The starting design was an 87-residue minibinder modelled against a bacterial carrier domain-containing protein. It laid a helix and two strands against a partly helical face of the target, with loops reaching to either side. Every structure and binding outcome described here was computed, and none was measured.

Target sequence, possibly one domain of the protein: MELTRERILDAMIAVLKEIQQDIIETPERISEDTVPIGDLCNFDSLASVEATVDVLVALEFEVEEFPSYPSLFISRQQKALNVGEVADRILRLNSRRN

Starting binder sequence: SPRLDEVATVDLEDRLEEGYLIITLRVRASRGGRTREVEARLRFPAPPDAAIASWSELSPAQRREIQQRLKRSVREVADELRRLLAQ

A model of the two together, with the target as the first chain:
């Protein structure tokens, strides 16, 4: 099945909810406008590394296809990205696969 | 607003080493000018074909095992980095 923006968003939201379970009993609403670093409780840059690995694994990226970068959730200018912007980054990574 | 009190990077590599698939996870984090790095190595028995060219050649059970151990290791590495950066 092709990797679509919607499938990426679904995987990202599921991963973000899973990471939040240990911190918050009531899951917060997560949409593509959510900026995880800033909007989600105790979601720091290290949590964003956890989320990056979890999302790419869930989307079946091969280990050798993981690029080196701060995390998917932080731009090269060290700006926190929203979920939609991260999904677009993942789409660009996927386009390089084929 | 974004939190910029620390910046972390992640790098993953894989290789075959005499009957094992080795995945190396490195996470580097900087906070207030201090930088720390933690590495974890994950070992899996090599599949029968021993020449895995891609993730898609693994069985669903093998991929799930690798996925679960990767997720556990990233959490452990992140927790260790939090401790090191707090010193």
């Amino acid at each position: 099945m092709e990797l679509t923006r919607e499938r990426i968003l679904d995987a990202m939201i599921a991963v973000l909810k899973e990471i939040q379970q240990d911190i918050i009993e009531t899951p917060e609403r997560i949409s593509e406008d959510t900026v995880p670093i800033g909007d989600l409780c105790n979601f720091d840059s290290l949590a964003s590394v956890e989320a990056t690995v979890d999302v790419l694994v869930a989307l079946e990226f091969e280990v050798e296809e993981f690029p080196s970068y701060p995390s998917l959730f932080i731009s090269r200018q060290q700006k926190a990205l929203n979920v939609g912007e991260v999904a677009d980054r993942i789409l660009r990574l996927n386009s390089r696969r084929n | 607003s974004p939190r910029l009190d620390e910046v972390a990077t992640v790098d993953l590599e894989d290789r075959l080493e005499e009957g094992y698939l080795i995945i190396t996870l490195r996470v580097r984090a900087s906070r207030g000018g201090r930088t720390r790095e933690v590495e974890a190595r994950l070992r899996f028995p090599a599949p029968p074909d021993a020449a895995i060219a891609s993730w898609s050649e693994l069985s669903p059970a093998q991929r799930r095992e690798i996925q679960q151990r990767l997720k556990r290791s990233v959490r452990e590495v992140a927790d260790e980095l939090r401790r090191l950066l707090a010193q």

The binder's helix covered the target's hydrophobic Leu46, Val49, Val53 and Val57, beside the acidic Asp44, Glu50 and Asp54. Its strands met target Val49, Val63 and Phe66, and its N-terminal loop ran past target Ser45 and Gln78. Each variant carried replacements in the binder and was compared with the reference, the best design so far, from which it was made.

The first variant had serine in place of Pro2, alanine in place of Ile23 and threonine in place of Arg82. Pro2 had no steady partner, Ile23 touched target Val63, and Arg82 lay on target Leu46 while forming salt bridges with Asp44 and Glu50. Predicted binding was much weaker. Both salt bridges and the contact at position 23 disappeared, and either loss could have contributed.

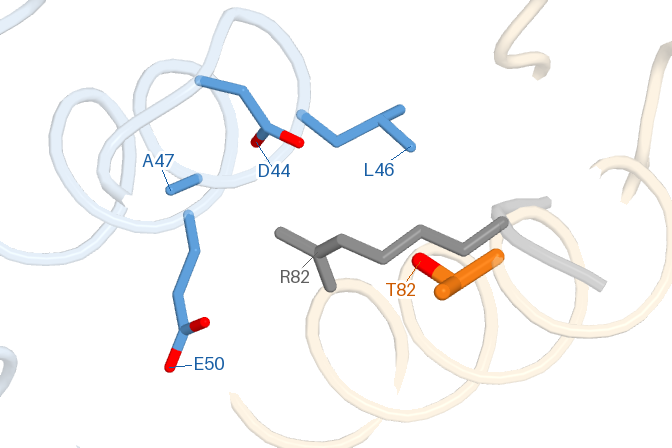
Threonine (orange) in place of Arg82 (gray), with target Asp44, Leu46 and Glu50 in blue. The close-ups each come from a single predicted structure, whose polar contacts are dashed; the discussion ignores those that don't recur across predictions.

Next came phenylalanine in place of both Pro2 and Asp14, with leucine in place of Val74. Asp14 had touched target Val63, and Val74 sat against target Val49, Glu50 and Val53. The combination was predicted to be strongly deleterious. Phe2 only grazed the target and the other two kept their packing partners, but binder Ala78 left target Leu46. The larger leucine may have propped the helix away.

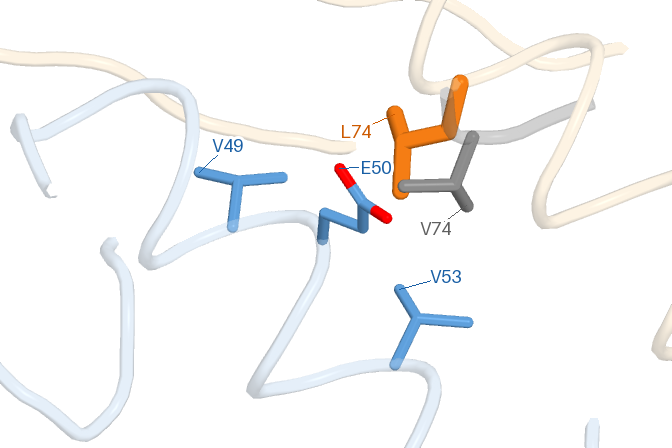
Leucine in place of Val74, beside target Val49, Glu50 and Val53.

Tyrosine in place of Asp14 was tried alone, removing a negative charge that lay on target Val63 and close to Glu64. This was predicted to be about neutral. The tyrosine packed against target Glu64, while contacts elsewhere were both made and broken. Charge repulsion at this position was apparently not a major handicap.

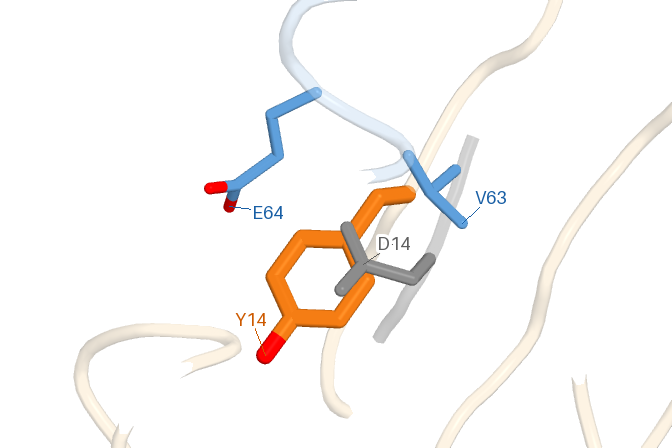
Tyrosine in place of Asp14, with target Val63 and Glu64.

Another variant combined valine in place of Pro2, asparagine in place of Arg75 and phenylalanine in place of Leu81. Arg75 had brushed target Glu50, and Leu81 rested on target Leu46. These replacements were predicted to weaken binding greatly, and the binder could not be placed reliably. Crowding by the new ring is conceivable, but there were no trustworthy contacts to check.

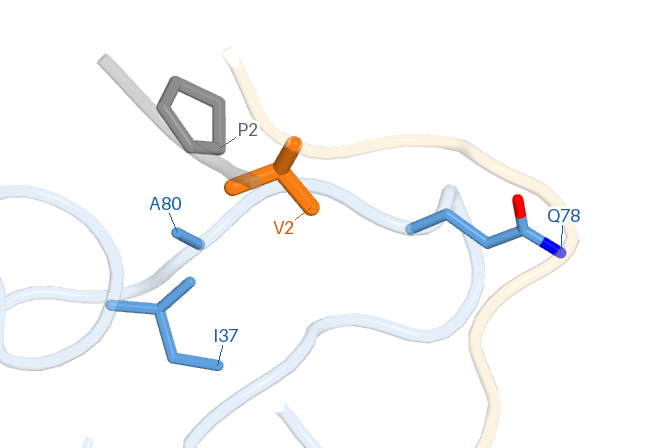
Valine in place of Pro2, overlaid on the reference pose near target Ile37, Gln78 and Ala80.

Lysine in place of Glu6 came with valine in place of Ile23 and threonine in place of Ser56. Glu6 had hydrogen-bonded to target Ser45 and touched Leu46, close to the like-charged Asp44. Ile23 met target Val63, and Ser56 skimmed target Glu62. Predicted binding was weaker. Positions 23 and 56 kept their contacts, whereas Lys6 found no steady partner. The charge reversal may have sacrificed hydrogen bonds without earning a salt bridge.

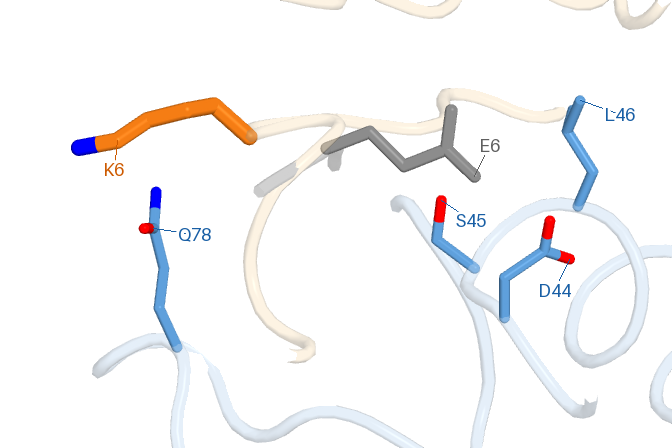
Lysine in place of Glu6, with target Asp44, Ser45 and Leu46.

Proline in place of Leu70 changed a helix residue in only marginal contact with target Val57. It was predicted to be highly deleterious, and no dependable complex emerged. Proline lacks the backbone amide hydrogen that a helix uses for hydrogen bonding, so it probably disturbed the structure presenting the neighbouring interface residues.

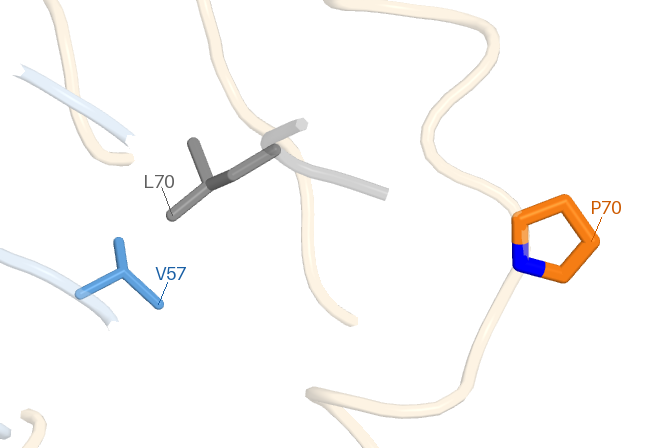
Proline in place of Leu70, overlaid on the reference pose beside target Val57.

The next variant had lysine in place of Val27, histidine in place of Trp55 and methionine in place of Arg82. On the target, Val27 had touched Val49, Trp55 had covered Glu62 and Val63, and Arg82 had paired with Asp44 and Glu50. Binding was predicted to be far weaker, with the binder's position uncertain. A buried charge, a smaller ring and missing salt bridges are all plausible causes.

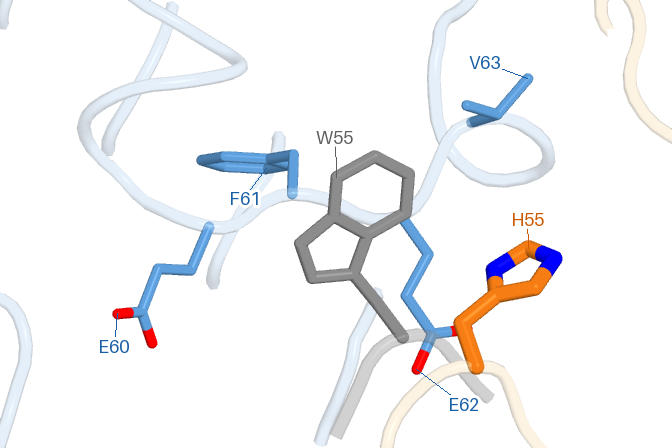
Histidine in place of Trp55, overlaid on the reference pose near target Glu62 and Val63.

Phenylalanine in place of Gln67 altered a helix residue that lay against target Val57 and hydrogen-bonded to its backbone. This replacement was predicted to strengthen binding, and the variant became the reference. Phe67 gave up the hydrogen bond but stayed on Val57, suggesting that this hydrophobic spot suits a ring better than a polar amide. Farther away, binder Leu4 gained contact with target Ala80, and the N-terminal loop formed new backbone hydrogen bonds, so the benefit may not have been purely local.

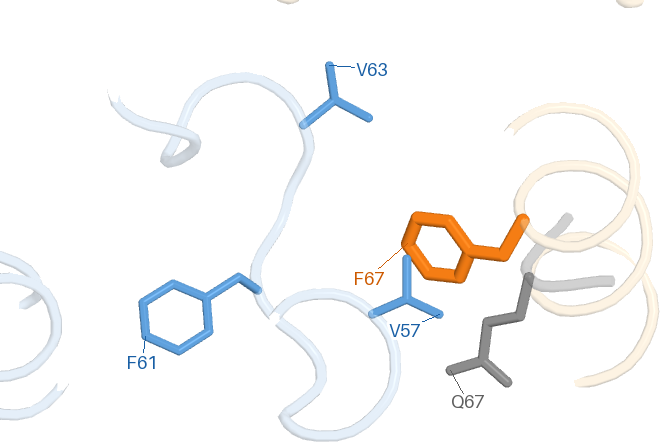
Phenylalanine in place of Gln67, with target Val57, Phe61 and Val63.

With Phe67 carried forward, isoleucine was put in place of Leu4. The leucine had nestled among target Ile37, Ile74, Gln78 and Ala80, sharing a backbone hydrogen bond with Gln78. Predicted binding became much weaker. Ile4 merely brushed target Gln78 and Ala80. The two side chains are equal in size, so branching next to the backbone probably spoiled the fit.

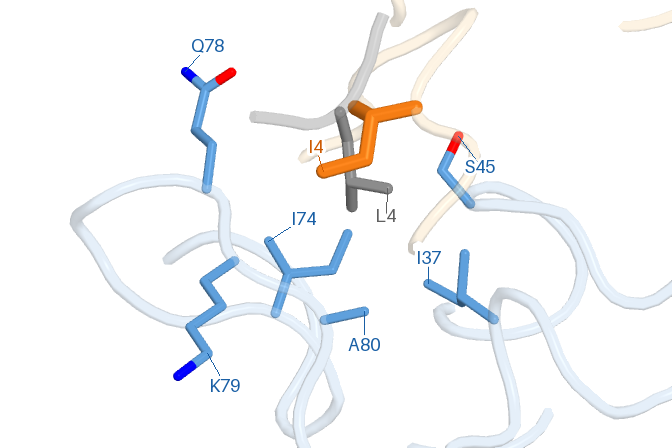
Isoleucine in place of Leu4, with target Ile37, Ile74, Gln78 and Ala80.

Arginine in place of Glu6, leucine in place of Val7 and isoleucine in place of Thr9 followed. The old residues had touched target Ser45, Gln78 and the Tyr69–Pro70 pair, respectively. The set was predicted to be severely deleterious and gave no reliable arrangement. As with lysine, a positive charge at position 6 accompanied a loss, though neither was tested alone.

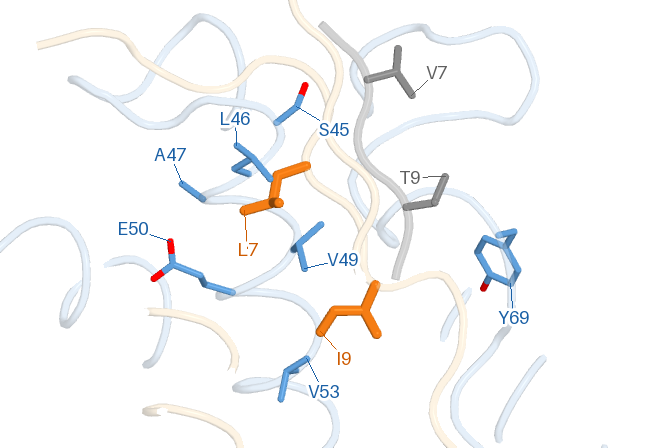
Isoleucine in place of Thr9 and leucine in place of Val7, overlaid on the reference pose with target Ser45, Leu46, Val49 and Tyr69.

Phenylalanine in place of Arg82 changed only the residue bridging target Asp44 and Glu50 across Leu46. It was predicted to weaken binding sharply, leaving the binder without a convincing placement. A ring can cover a leucine but cannot form salt bridges, so the arginine's charge and flexible reach probably mattered.

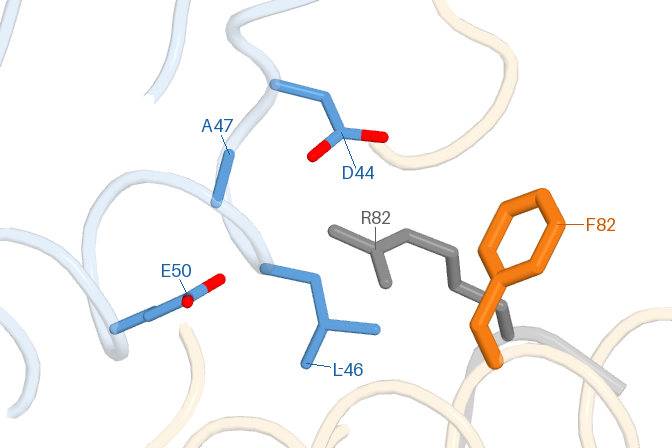
Phenylalanine in place of Arg82, with target Asp44, Leu46 and Glu50.

A further variant carried tyrosine in place of Arg3, aspartate in place of Leu12 and phenylalanine in place of Trp55. On the target, Arg3 had hydrogen-bonded to Gln78, Leu12 had met Phe66, and Trp55 had spanned Glu62 and Val63. Predicted binding was far weaker. Tyr3 touched target Gln78 without the hydrogen bond, binder Leu4 lost its hold on that residue, and Phe55 kept only target Val63. Asp12 set a charge against target Phe66, likely one cost among several.

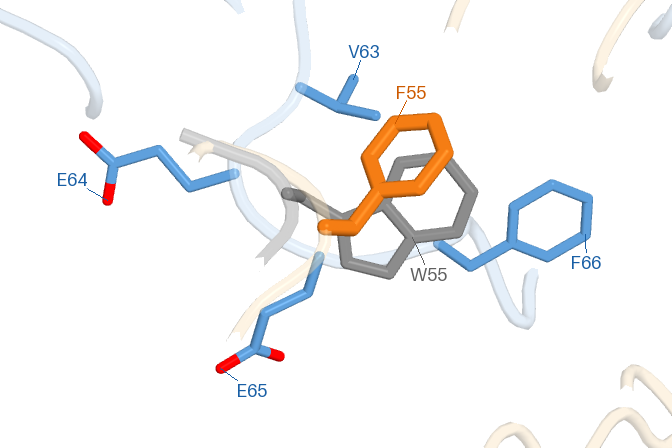
Phenylalanine in place of Trp55 near target Val63, Glu64 and Phe66, with the reference binder overlaid on the new pose.

Glutamate in place of Ala8 enlarged a residue that sat against target Ser45 and Leu46 and shared a backbone hydrogen bond with Ser71. The change was predicted to be strongly deleterious, and the complex could not be modelled with confidence. The site may be too tight for glutamate, and the acidic target may also repel it.

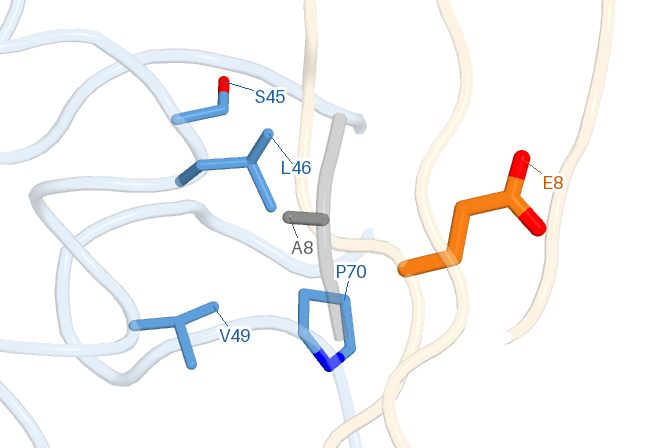
Glutamate in place of Ala8, overlaid on the reference pose with target Ser45, Leu46, Val49 and Pro70.

Methionine in place of Val10 was combined with histidine in place of Arg63 and glutamine in place of Lys71. Val10 had touched target Val49, Arg63 had no consistent partner, and Lys71 lay along target Asp54 and Val57. Together they were predicted to be beneficial, and all three joined Phe67 in the new reference. Met10 reached target Val53 as well as Val49, Gln71 hydrogen-bonded to target Asp54 while staying on Val57, and His63 grazed target Glu62. Fuller hydrophobic packing and the new hydrogen bond are both reasonable explanations, but their shares cannot be separated.

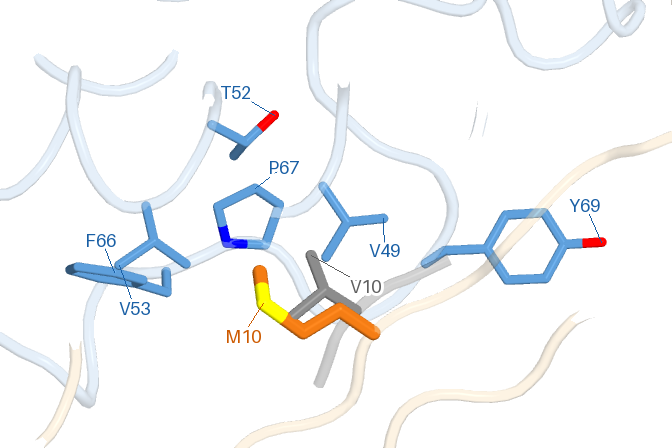
Methionine in place of Val10, with target Val49, Thr52, Val53 and Phe66.

Then came glutamine in place of Leu12, phenylalanine in place of Gln71 and serine in place of Arg75. Leu12 now touched target Val63 and Phe66, while Gln71 and Arg75 held target Asp54 through a hydrogen bond and a salt bridge. Much weaker binding was predicted, with no credible docking. Removing both partners of that aspartate could have been costly, as could making position 12 polar.

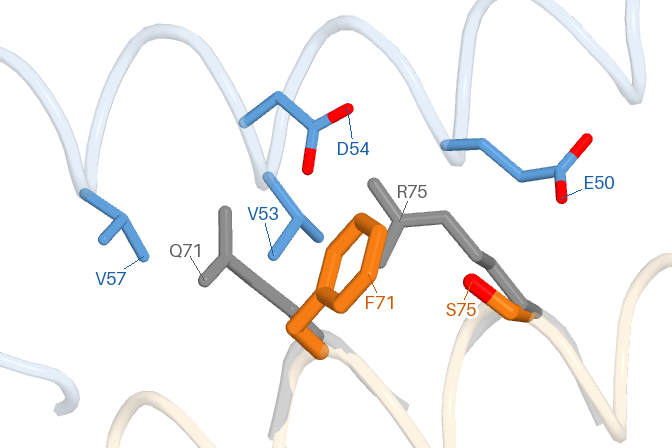
Phenylalanine in place of Gln71 and serine in place of Arg75, overlaid on the reference pose with target Glu50, Val53, Asp54 and Val57.

Leucine in place of Val27 lengthened a strand residue resting on target Val49. Predicted binding was essentially unchanged, and the reference kept its valine. Leu27 made only light contact with target Leu46 and Val49, so the extra carbon seems to have been tolerated without adding useful packing.

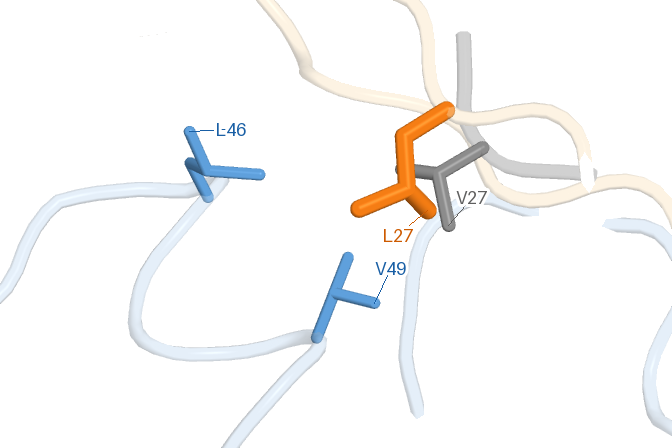
Leucine in place of Val27, with target Leu46 and Val49.

Leucine in place of Ala8 was tried with alanine in place of Leu12 and valine in place of Ala78. On the target, Ala8 had touched Ser45 and Leu46, Leu12 had covered Val63 and Phe66, and Ala78 had met Leu46 and Glu50. The trio was predicted to weaken binding greatly. Val78 packed against target Leu46 and Val49, but Leu8 lost its old partners and Ala12 had no lasting contact. Too much bulk at position 8 and too little at 12 would fit this pattern.

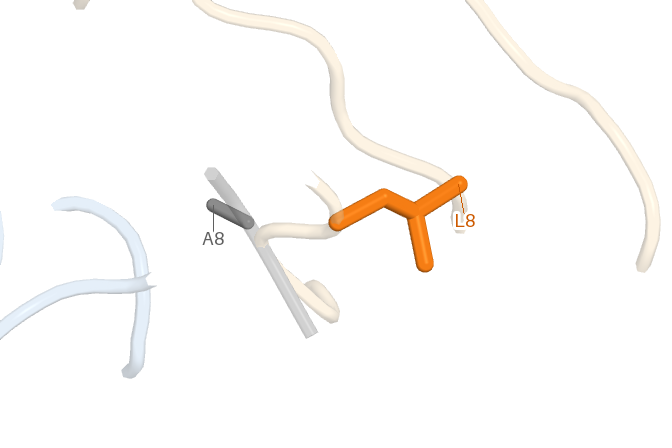
Leucine in place of Ala8, with the reference binder overlaid on the new pose and no target residue near enough to draw.

Proline in place of Asp5 came with alanine in place of Thr9 and leucine in place of Ile66. Asp5 had no steady contact, Thr9 lay on target Tyr69, and Ile66 skimmed target Val63. This variant was predicted to be highly deleterious. Leu66 changed little and Ala9 only brushed target Pro70. Pro5 engaged target Ser45 and Leu46, while binder Leu4 left target Ile37 and Ile74. The loop appears to have shifted, gaining contacts that did not make up for its lost anchor.

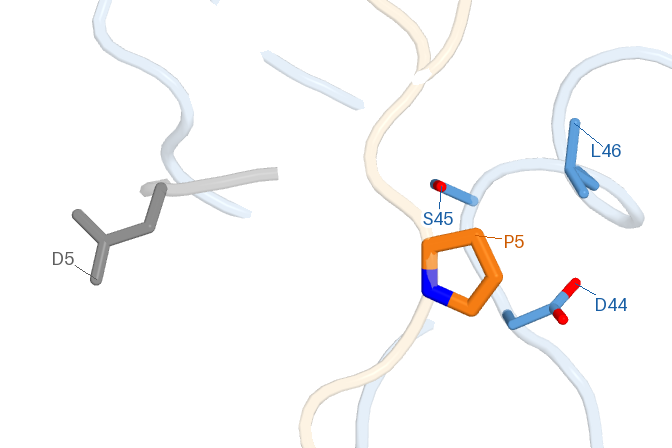
Proline in place of Asp5 near target Asp44, Ser45 and Leu46, with the reference binder overlaid on the new pose.

The best design overall had methionine in place of Val10, histidine in place of Arg63, phenylalanine in place of Gln67 and glutamine in place of Lys71. Its predicted binding was stronger than that of the starting design, and its interface was modelled with confidence.

Final binder sequence: SPRLDEVATMDLEDRLEEGYLIITLRVRASRGGRTREVEARLRFPAPPDAAIASWSELSPAQHREIFQRLQRSVREVADELRRLLAQ

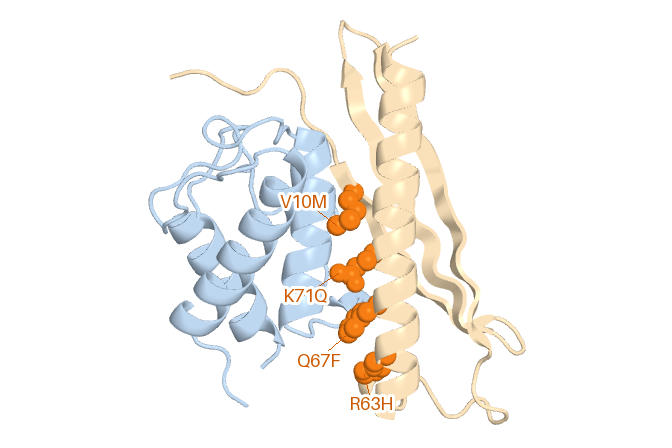
The final complex, with the target pale blue, the binder pale orange and side chains that differ from the start as orange spheres.

Against this target, the predictions favor closely fitted hydrophobic side chains bordered by partners for its acids. The best-isolated preferences in the binder are phenylalanine at 67 against target Val57, leucine at 4 beside target Ile37 and Ile74, a small residue at 8 against target Ser45 and Leu46, and arginine at 82 near target Glu50. Combined replacements suggest, less firmly, methionine at 10 and valine at 74 over target Val49 and Val53, large hydrophobic residues at 12, 23 and 55 around target Val63, and glutamine at 71 with arginine at 75 for target Asp54. Positions 14 and 27 each tolerated a replacement without gain. The predictions argue against proline within the helix, bulk or charge at 8, a small or polar residue at 12, loss of the positive charge at 82, and even subtle changes that dislodge binder Leu4.